Mutating a minibinder against a MafI family immunity protein

The target is a MafI family immunity protein from Actinomycetes, possibly a single domain of it.

Target sequence: MSPEEYLGAVKAVAWEAADYLPAERLAEVHSLIDHGEPAEGLCSLAWAIVNEQVQVPAALINAIYEFTAEVIEDEFMPTDLRKFQLSDGGR

Starting binder sequence: SKEERKEMIEKVLEIFEKVRDGELPSSQARKAVKKVFDEYPDDDEAVKELKEKIVKVLYEFKQKSPKDPNLLKILADELLEYLENN

A model of the two together, with the target as the first chain:
């Protein structure tokens, strides 16, 4: 995946998160992405989900893990992020 | 030991102070905390649990208003109280 494709994918995840989190919780997320720290932005998003106790789609959580996996150490990701996965009707 | 865990908290709080004061960008706080964590091996379960608590506090700090002097005091008191009870 090219750097430009990666950045675009990360921005799309952050834009989707606006449906579930208040704008004030996403300000740091957008700032990090916009200033060359996209993986840190998604790490911050993961913690916003947990700290705000909001349910989000499985695809959003999957993308957060996918785009942080090689950059953010596991010890800095929330251990309970999957707890906040929406029960969508698929199983 | 409790002495080592207190040292780790104090070093982490110095990082938070630098972020509050604008000496360290908030975007670099995780990496700075990681360097502190590398000084304290996880083979002690109490150290591992304290690290997990510190990370939760780190992201509360970064997201809520790290320049608010009352926030850092509240979060520092939370970490030190956690240490006394664990």
């Amino acid at each position: 995946m090219s750097p430009e494709e990666y950045l675009g994918a990360v921005k799309a995840v952050a834009w989707e998160a606006a449906d579930y989190l208040p704008a004030e919780r996403l300000a740091e997320v957008h700032s990090l992405i916009d200033h060359g720290e996209p993986a840190e932005g998604l790490c911050s998003l993961a913690w916003a989900i947990v700290n705000e106790q909001v349910q989000v789609p499985a695809a959003l959580i999957n993308a957060i893990y996918e785009f942080t996996a090689e950059v953010i150490e596991d010890e800095f990701m929330p251990t309970d992020l999957r707890k906040f996965q929406l029960s969508d009707g698929g199983r | 030991s409790k002495e080592e865990r207190k040292e780790m908290i104090e070093k982490v709080l110095e990082i938070f102070e630098k972020v509050r004061d604008g000496e360290l960008p908030s975007s670099q706080a995780r990496k700075a905390v990681k360097k502190v964590f590398d000084e304290y091996p996880d083979d002690d379960e109490a150290v591992k649990e304290l690290k997990e608590k510190i990370v939760k506090v780190l992201y509360e700090f970064k997201q809520k208003s790290p320049k608010d002097p009352n926030l850092l005091k509240i979060l520092a008191d939370e970490l030190l109280e956690y240490l006394e009870n664990n």

All structures and binding effects described here are computed, and none has been measured.

What happens when the starting binder takes K56Q and Y59R? Both sit in helix 3. Lys56 lies against the target's Trp47 and hydrogen-bonds to its Asn51, while Tyr59 covers target residues Cys43, Ser44 and Trp47 and hydrogen-bonds to Glu40.

Prediction: The mutant underperforms badly in silico, so the starting design remains the running best. The model cannot place it reliably. Trading an aromatic ring for a flexible, charged side chain may leave the target's Trp47 poorly covered, though K56Q could also contribute.

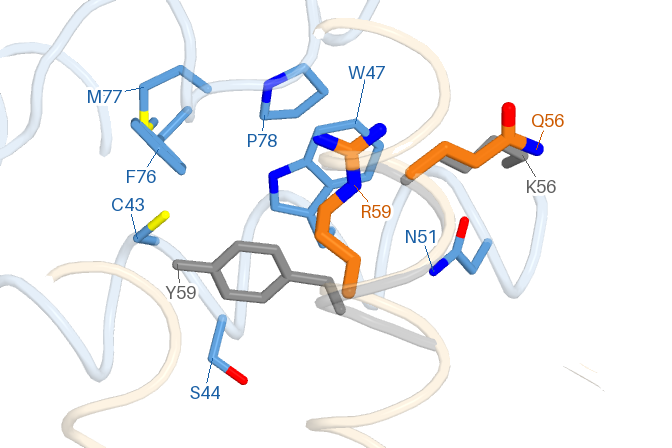
Y59R and K56Q laid onto the earlier pose near target Cys43, Ser44, Trp47 and Asn51, with old side chains gray, new ones orange and target residues blue. Only one of the repeated predictions is pictured each time, with dashes for its possible hydrogen bonds; only those that persist from model to model count as bonds in the text.

How do D42W and K62P fare? The binder's loop residue Asp42 lies near the like-charged target Glu75. Lys62, in helix 3, rests on the target's Glu28 and forms a salt bridge with it.

Prediction: The modelled interface deteriorates sharply. Neither new residue keeps a steady contact, and the binder's Gln28 and Gln63 lose their hydrogen bonds. Proline removes the charge and probably distorts the helix, outweighing any relief from removing Asp42.

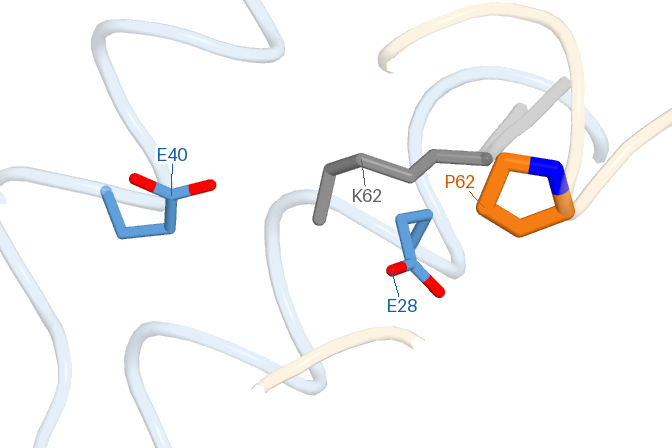
K62P beside target Glu28 and Glu40.

What about S27K with R30Y, both in helix 2? Ser27 only grazes the target. Arg30 lies against target Glu40, Ile72 and Phe76, and makes salt bridges to Glu40 and Glu73.

Prediction: By the model, this mutant is far less likely to bind. Lys27 remains peripheral. Tyr30 still touches the target's Glu40 and Phe76 but cannot form salt bridges, which probably matters in so acidic a patch, even though the binder's Lys34 now pairs with target Glu73.

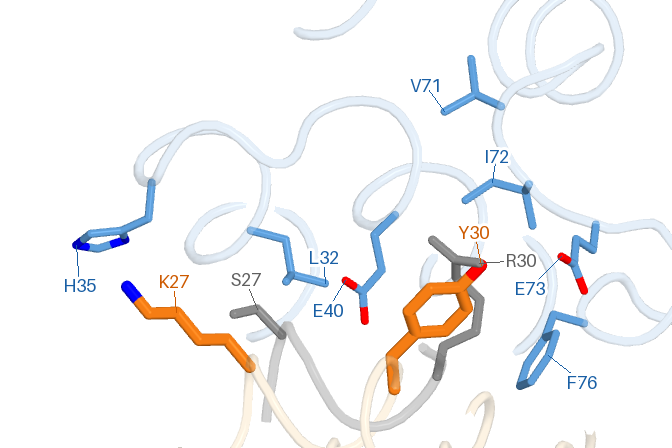
R30Y and S27K near target Leu32, Glu40, Ile72, Glu73 and Phe76.

How does the binder respond to F37R and K51T? Phe37, in helix 2, presses on the target's Phe76, and Lys51, in helix 3, skims its Glu75.

Prediction: It falls far behind the running best in silico. Neither replacement holds on to the target, and the binder's Leu58 also leaves target Phe76. A charged arginine likely suits this hydrophobic cluster poorly.

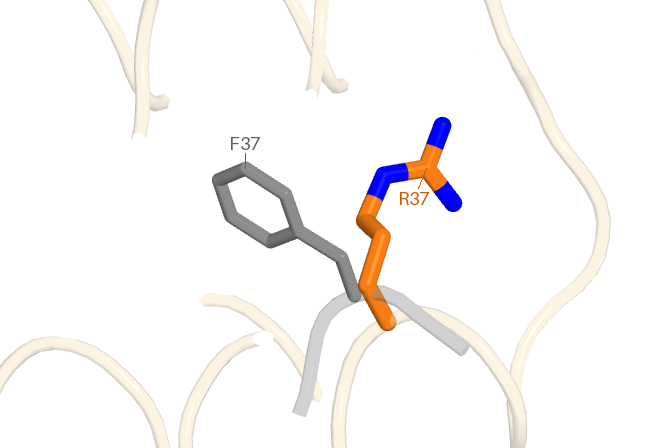
F37R, with the old binder laid onto the new pose and no target residue close enough to draw.

What if K51T comes with K56E? Lys51 brushes the target's Glu75, and Lys56 contacts its Trp47 and Asn51.

Prediction: A large deterioration of the modelled interface follows. Thr51 has no steady contact, and Glu56 stays on the target's Trp47 but loses the hydrogen bond to Asn51. Removing positive charges and adding a negative one plausibly works against this acidic target.

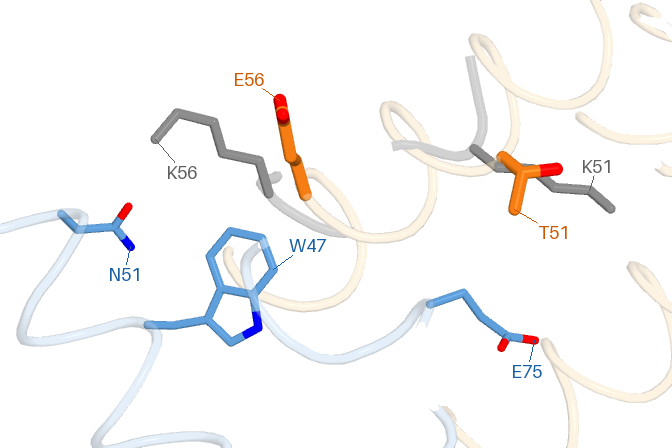
K56E and K51T with target Trp47, Asn51 and Glu75.

What do R30H and V33F do? Arg30 bridges the target's Glu40 and Glu73, and Val33, a turn further along helix 2, touches its Phe76.

Prediction: The model makes binding much less likely. His30 retains only a contact with target Glu40, without salt bridges. Phe33 reaches target Phe76, but the binder's Leu58 no longer does. Histidine is probably too short and too weakly charged to replace arginine, and the larger residue at 33 may crowd its neighbours.

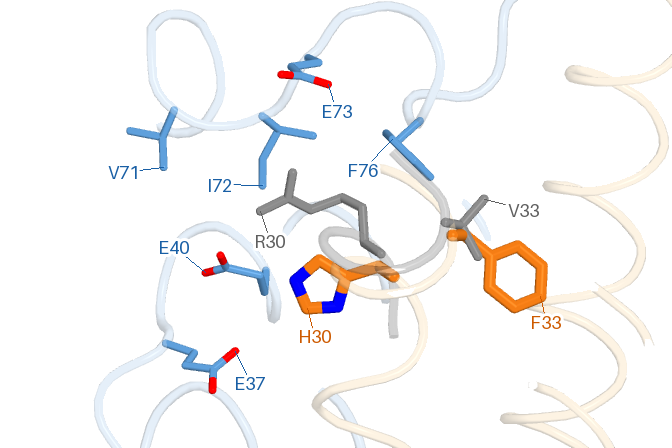
R30H and V33F near target Glu40, Ile72, Glu73 and Phe76.

Where do K56V and E60L lead? In helix 3, Lys56 meets the target's Trp47 and Asn51, while Glu60 hardly reaches Asn51.

Prediction: The mutant underperforms by a wide margin in silico, with no dependable binding pose. Valine lacks lysine's reach and charge, and is less comfortable in a helix, but its effect cannot be separated from that of E60L.

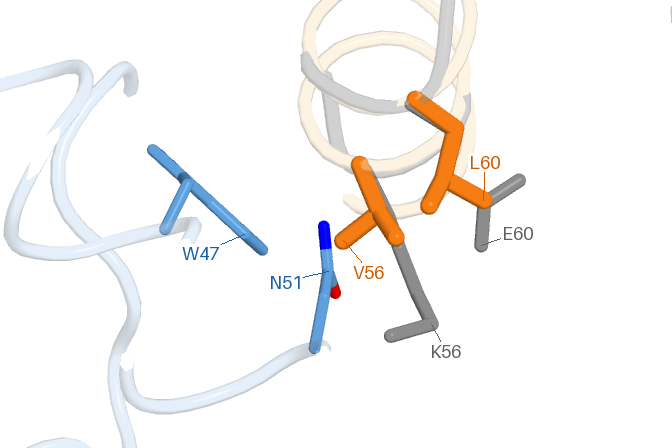
K56V and E60L laid onto the earlier pose, beside target Trp47 and Asn51.

What is the effect of V55F and Y59M? Val55, in helix 3, touches both Trp47 and Phe76 of the target. Tyr59 lies over target Cys43, Ser44 and Trp47 and bonds to Glu40.

Prediction: This pair is far less likely to bind, by the model, which settles on no clear placement. Phenylalanine may be too bulky for valine's space, and methionine offers neither tyrosine's flat ring nor its hydroxyl.

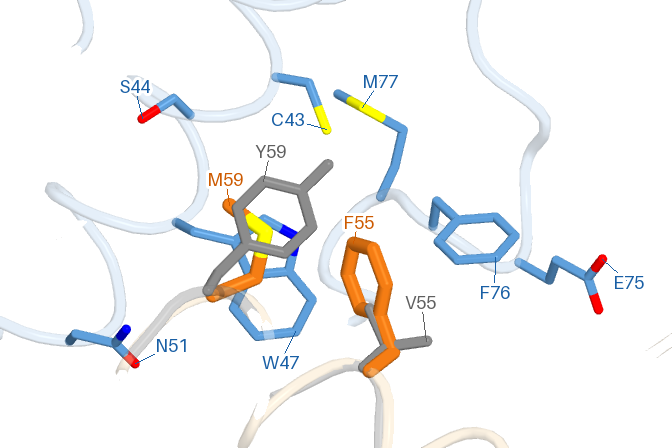
Y59M and V55F laid onto the earlier pose near target Cys43, Ser44, Trp47 and Phe76.

How do Q63H and K64D compare with the running best? In helix 3, Gln63 hydrogen-bonds to the side chain and backbone of target Ser44 and touches Ala48. Lys64 just brushes the target's Arg25.

Prediction: The mutant performs about equally in silico and is not carried forward. His63 keeps those contacts and adds target Glu28 and Trp47, while Asp64 forms a salt bridge with Arg25. The contacts do not explain why these additions bring no gain.

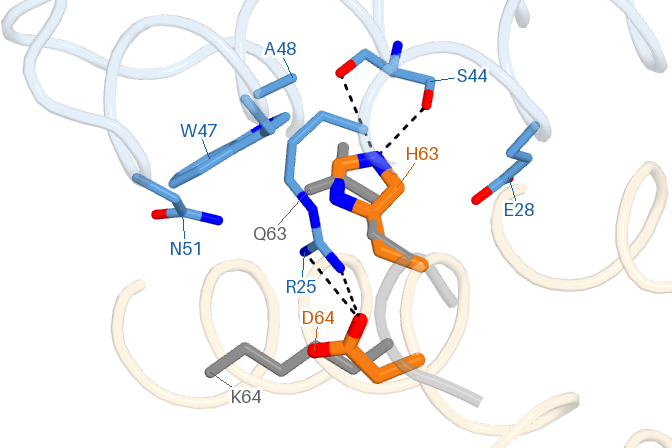
Q63H and K64D near target Arg25, Glu28, Ser44, Trp47 and Ala48.

What comes of combining R30H with Y59M? Arg30 and Tyr59 both engage the target's Glu40, one by a salt bridge and the other by a hydrogen bond.

Prediction: The modelled interface deteriorates severely, leaving no trustworthy pose. Both helices probably lose an anchor at once, although neither mutation is tested alone.

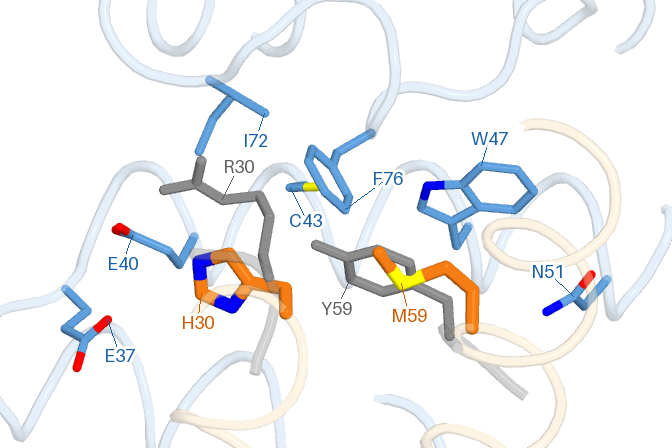
R30H and Y59M with target Glu40, Cys43, Trp47, Ile72 and Phe76.

What happens with S27G and P66R? Ser27 lightly touches target Leu32, Glu37 and Glu40. Pro66, in helix 3, has no lasting contact with the target.

Prediction: The mutant outperforms the starting design in silico and becomes the running best, with both mutations kept. Gly27 stays marginal, while Arg66 forms a salt bridge with target Glu28 and the binder's Lys67 pairs with target Glu24. There are costs: Lys67 nears the like-charged target Arg25, the binder's Lys31 loses its salt bridge to target Glu37, and Gln63 loses its bond to the side chain of target Ser44. The new charge pairs may explain the gain, but S27G could share the credit.

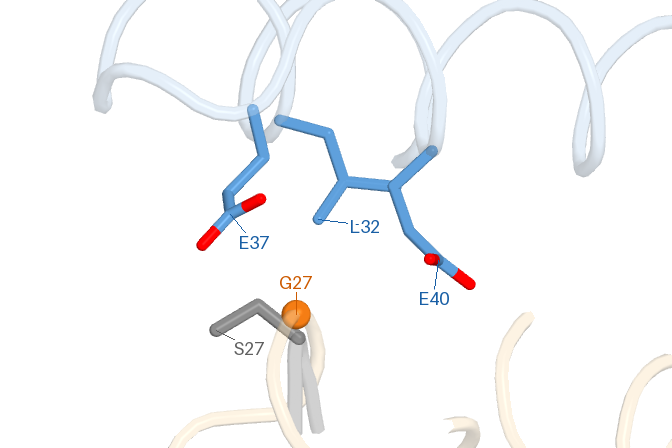
S27G beside target Leu32, Glu37 and Glu40.

How does this running best respond to Y59V and E60K? Tyr59 spans the target's Glu40, Cys43, Ser44 and Trp47, and Glu60 grazes its Asn51.

Prediction: Binding becomes far less likely, by the model. Val59 touches only target Trp47, and Lys60 finds no steady partner. The binder's Lys62 and Gln63 lose contacts too, suggesting that helix 3 needs tyrosine's broad ring to sit properly.

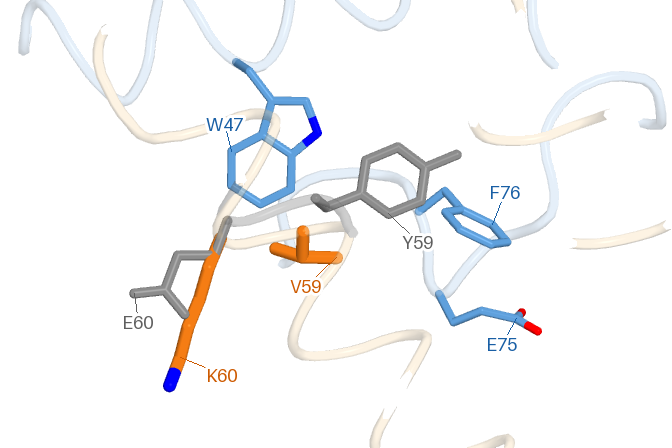
Y59V and E60K, with the old binder laid onto the new pose, near target Trp47, Glu75 and Phe76.

What about Q28L and R30N? In helix 2, Gln28 hydrogen-bonds to the target's Glu37, and Arg30 makes salt bridges to its Glu40 and Glu73.

Prediction: The mutant underperforms heavily in silico. Leu28 loses touch with the target. Asn30 hydrogen-bonds to target Glu40 and touches Phe76, but its salt bridges are gone, as is that of the binder's Arg66. A short, neutral side chain seems a poor substitute for arginine here.

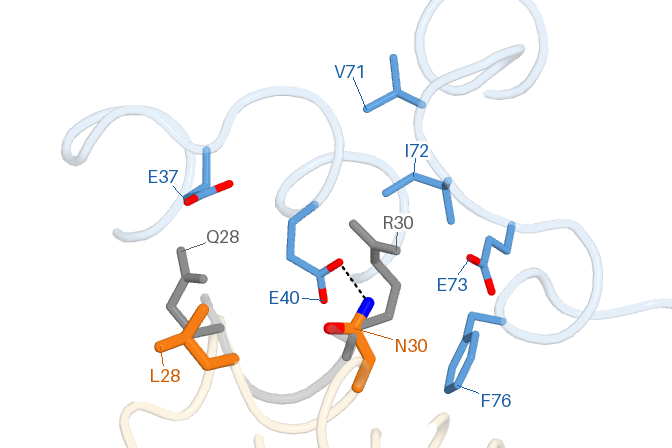
R30N and Q28L near target Glu37, Glu40, Glu73 and Phe76.

What do F37L and L58V do? Phe37 in helix 2 and Leu58 in helix 3 both rest against the target's Phe76.

Prediction: The modelled interface deteriorates. Leu37 only skims target Glu75 and Phe76, and Val58 makes no steady contact. Both remain hydrophobic, so the likely problem is that smaller side chains fit too loosely around the target's ring.

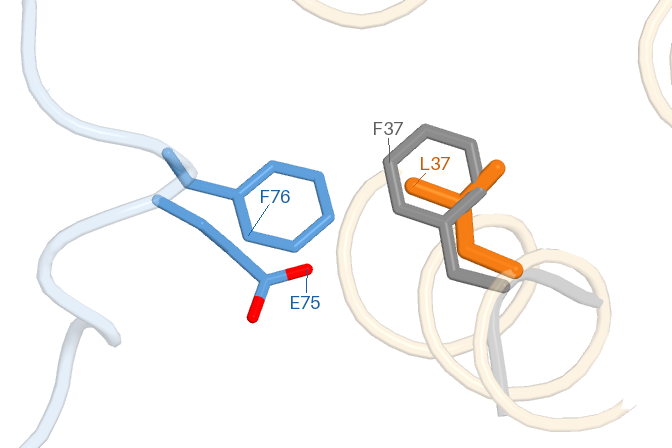
F37L beside target Glu75 and Phe76.

How do S26R and K34W fare? In helix 2, Ser26 hydrogen-bonds to the target's Glu28, and Lys34 lies along its Glu73 and Phe76.

Prediction: The model finds this mutant much less likely to bind and gives it no reliable pose. Arginine may not fit where serine does, and tryptophan replaces a positive charge beside acidic residues with a bulky ring. Either could be responsible.

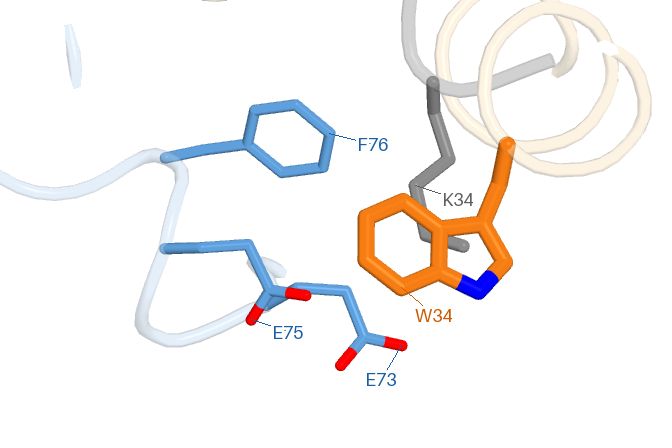
K34W near target Glu73, Glu75 and Phe76.

What results from V33Y and F37Y? The binder's Val33 and Phe37 both contact the target's Phe76.

Prediction: The mutant underperforms the running best in silico. Both tyrosines touch target Phe76, Tyr37 also reaches Glu75, and the binder's Lys62 gains a salt bridge to target Glu40. However, the binder's Leu58 loses Phe76, so added bulk and polar hydroxyls may disturb a close hydrophobic fit.

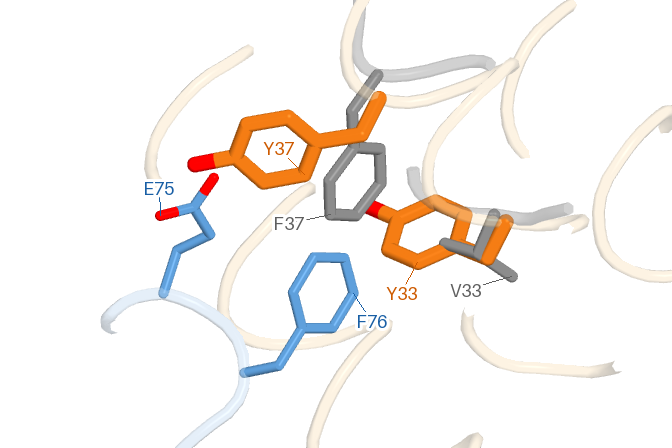
F37Y and V33Y with target Glu75 and Phe76.

What is the effect of Q63L and E78K? Gln63 hydrogen-bonds to the backbone of target Ser44 and touches Ala48. Glu78, in helix 4, has no steady contact with the target.

Prediction: The modelled interface improves, and both mutations enter the running best. Leu63 gives up the hydrogen bond but nestles against target Ser44, Trp47 and Ala48, and the binder's Lys67 no longer sits near target Arg25. Nonpolar packing may suit this spot. Lys78 makes no steady contact, though its charge could help from a distance.

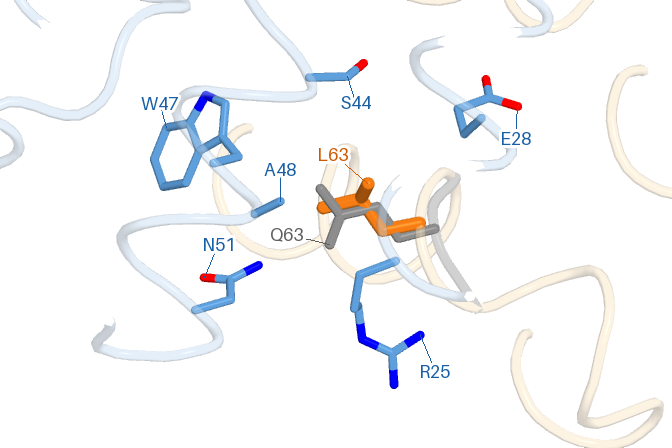
Q63L near target Ser44, Trp47 and Ala48.

The best design overall carries S27G, Q63L, P66R and E78K. It far outperforms the starting binder in silico, and its interface is predicted with confidence.

Final binder sequence: SKEERKEMIEKVLEIFEKVRDGELPSGQARKAVKKVFDEYPDDDEAVKELKEKIVKVLYEFKLKSRKDPNLLKILADKLLEYLENN

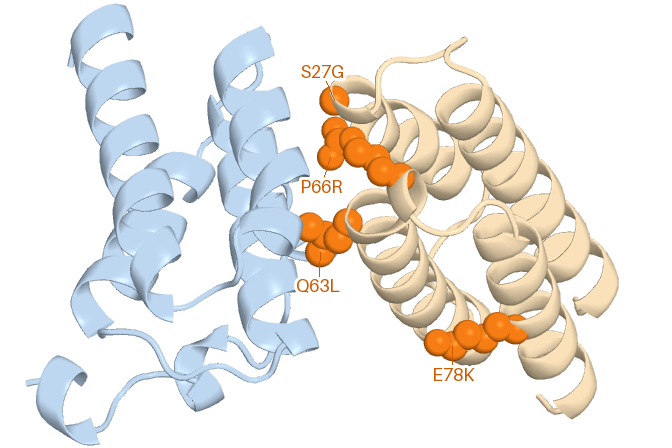
The final complex, with the target pale blue, the binder pale orange and side chains that differ from the start as orange spheres.

The predictions favor a closely fitted hydrophobic centre with positive charges around it, although paired mutations leave each position's role an inference. The binder's Val33, Phe37, Val55 and Leu58 surround target Phe76 and seem best kept nonpolar and at their present sizes. Target Trp47 is covered by Val55, the long chain of Lys56, the ring of Tyr59 and the nonpolar Leu63.

For the target's acidic residues, the predictions favor long, positive side chains: Arg30 for Glu40 and Glu73, Lys34 for Glu75, and Lys62 and Arg66 for Glu28. The binder's polar Ser26 and Gln28 add hydrogen bonds to target Glu28 and Glu37. The model argues against replacing Arg30 or Tyr59, removing the lysine at 56, placing proline at 62, and shrinking, enlarging or charging the residues around target Phe76.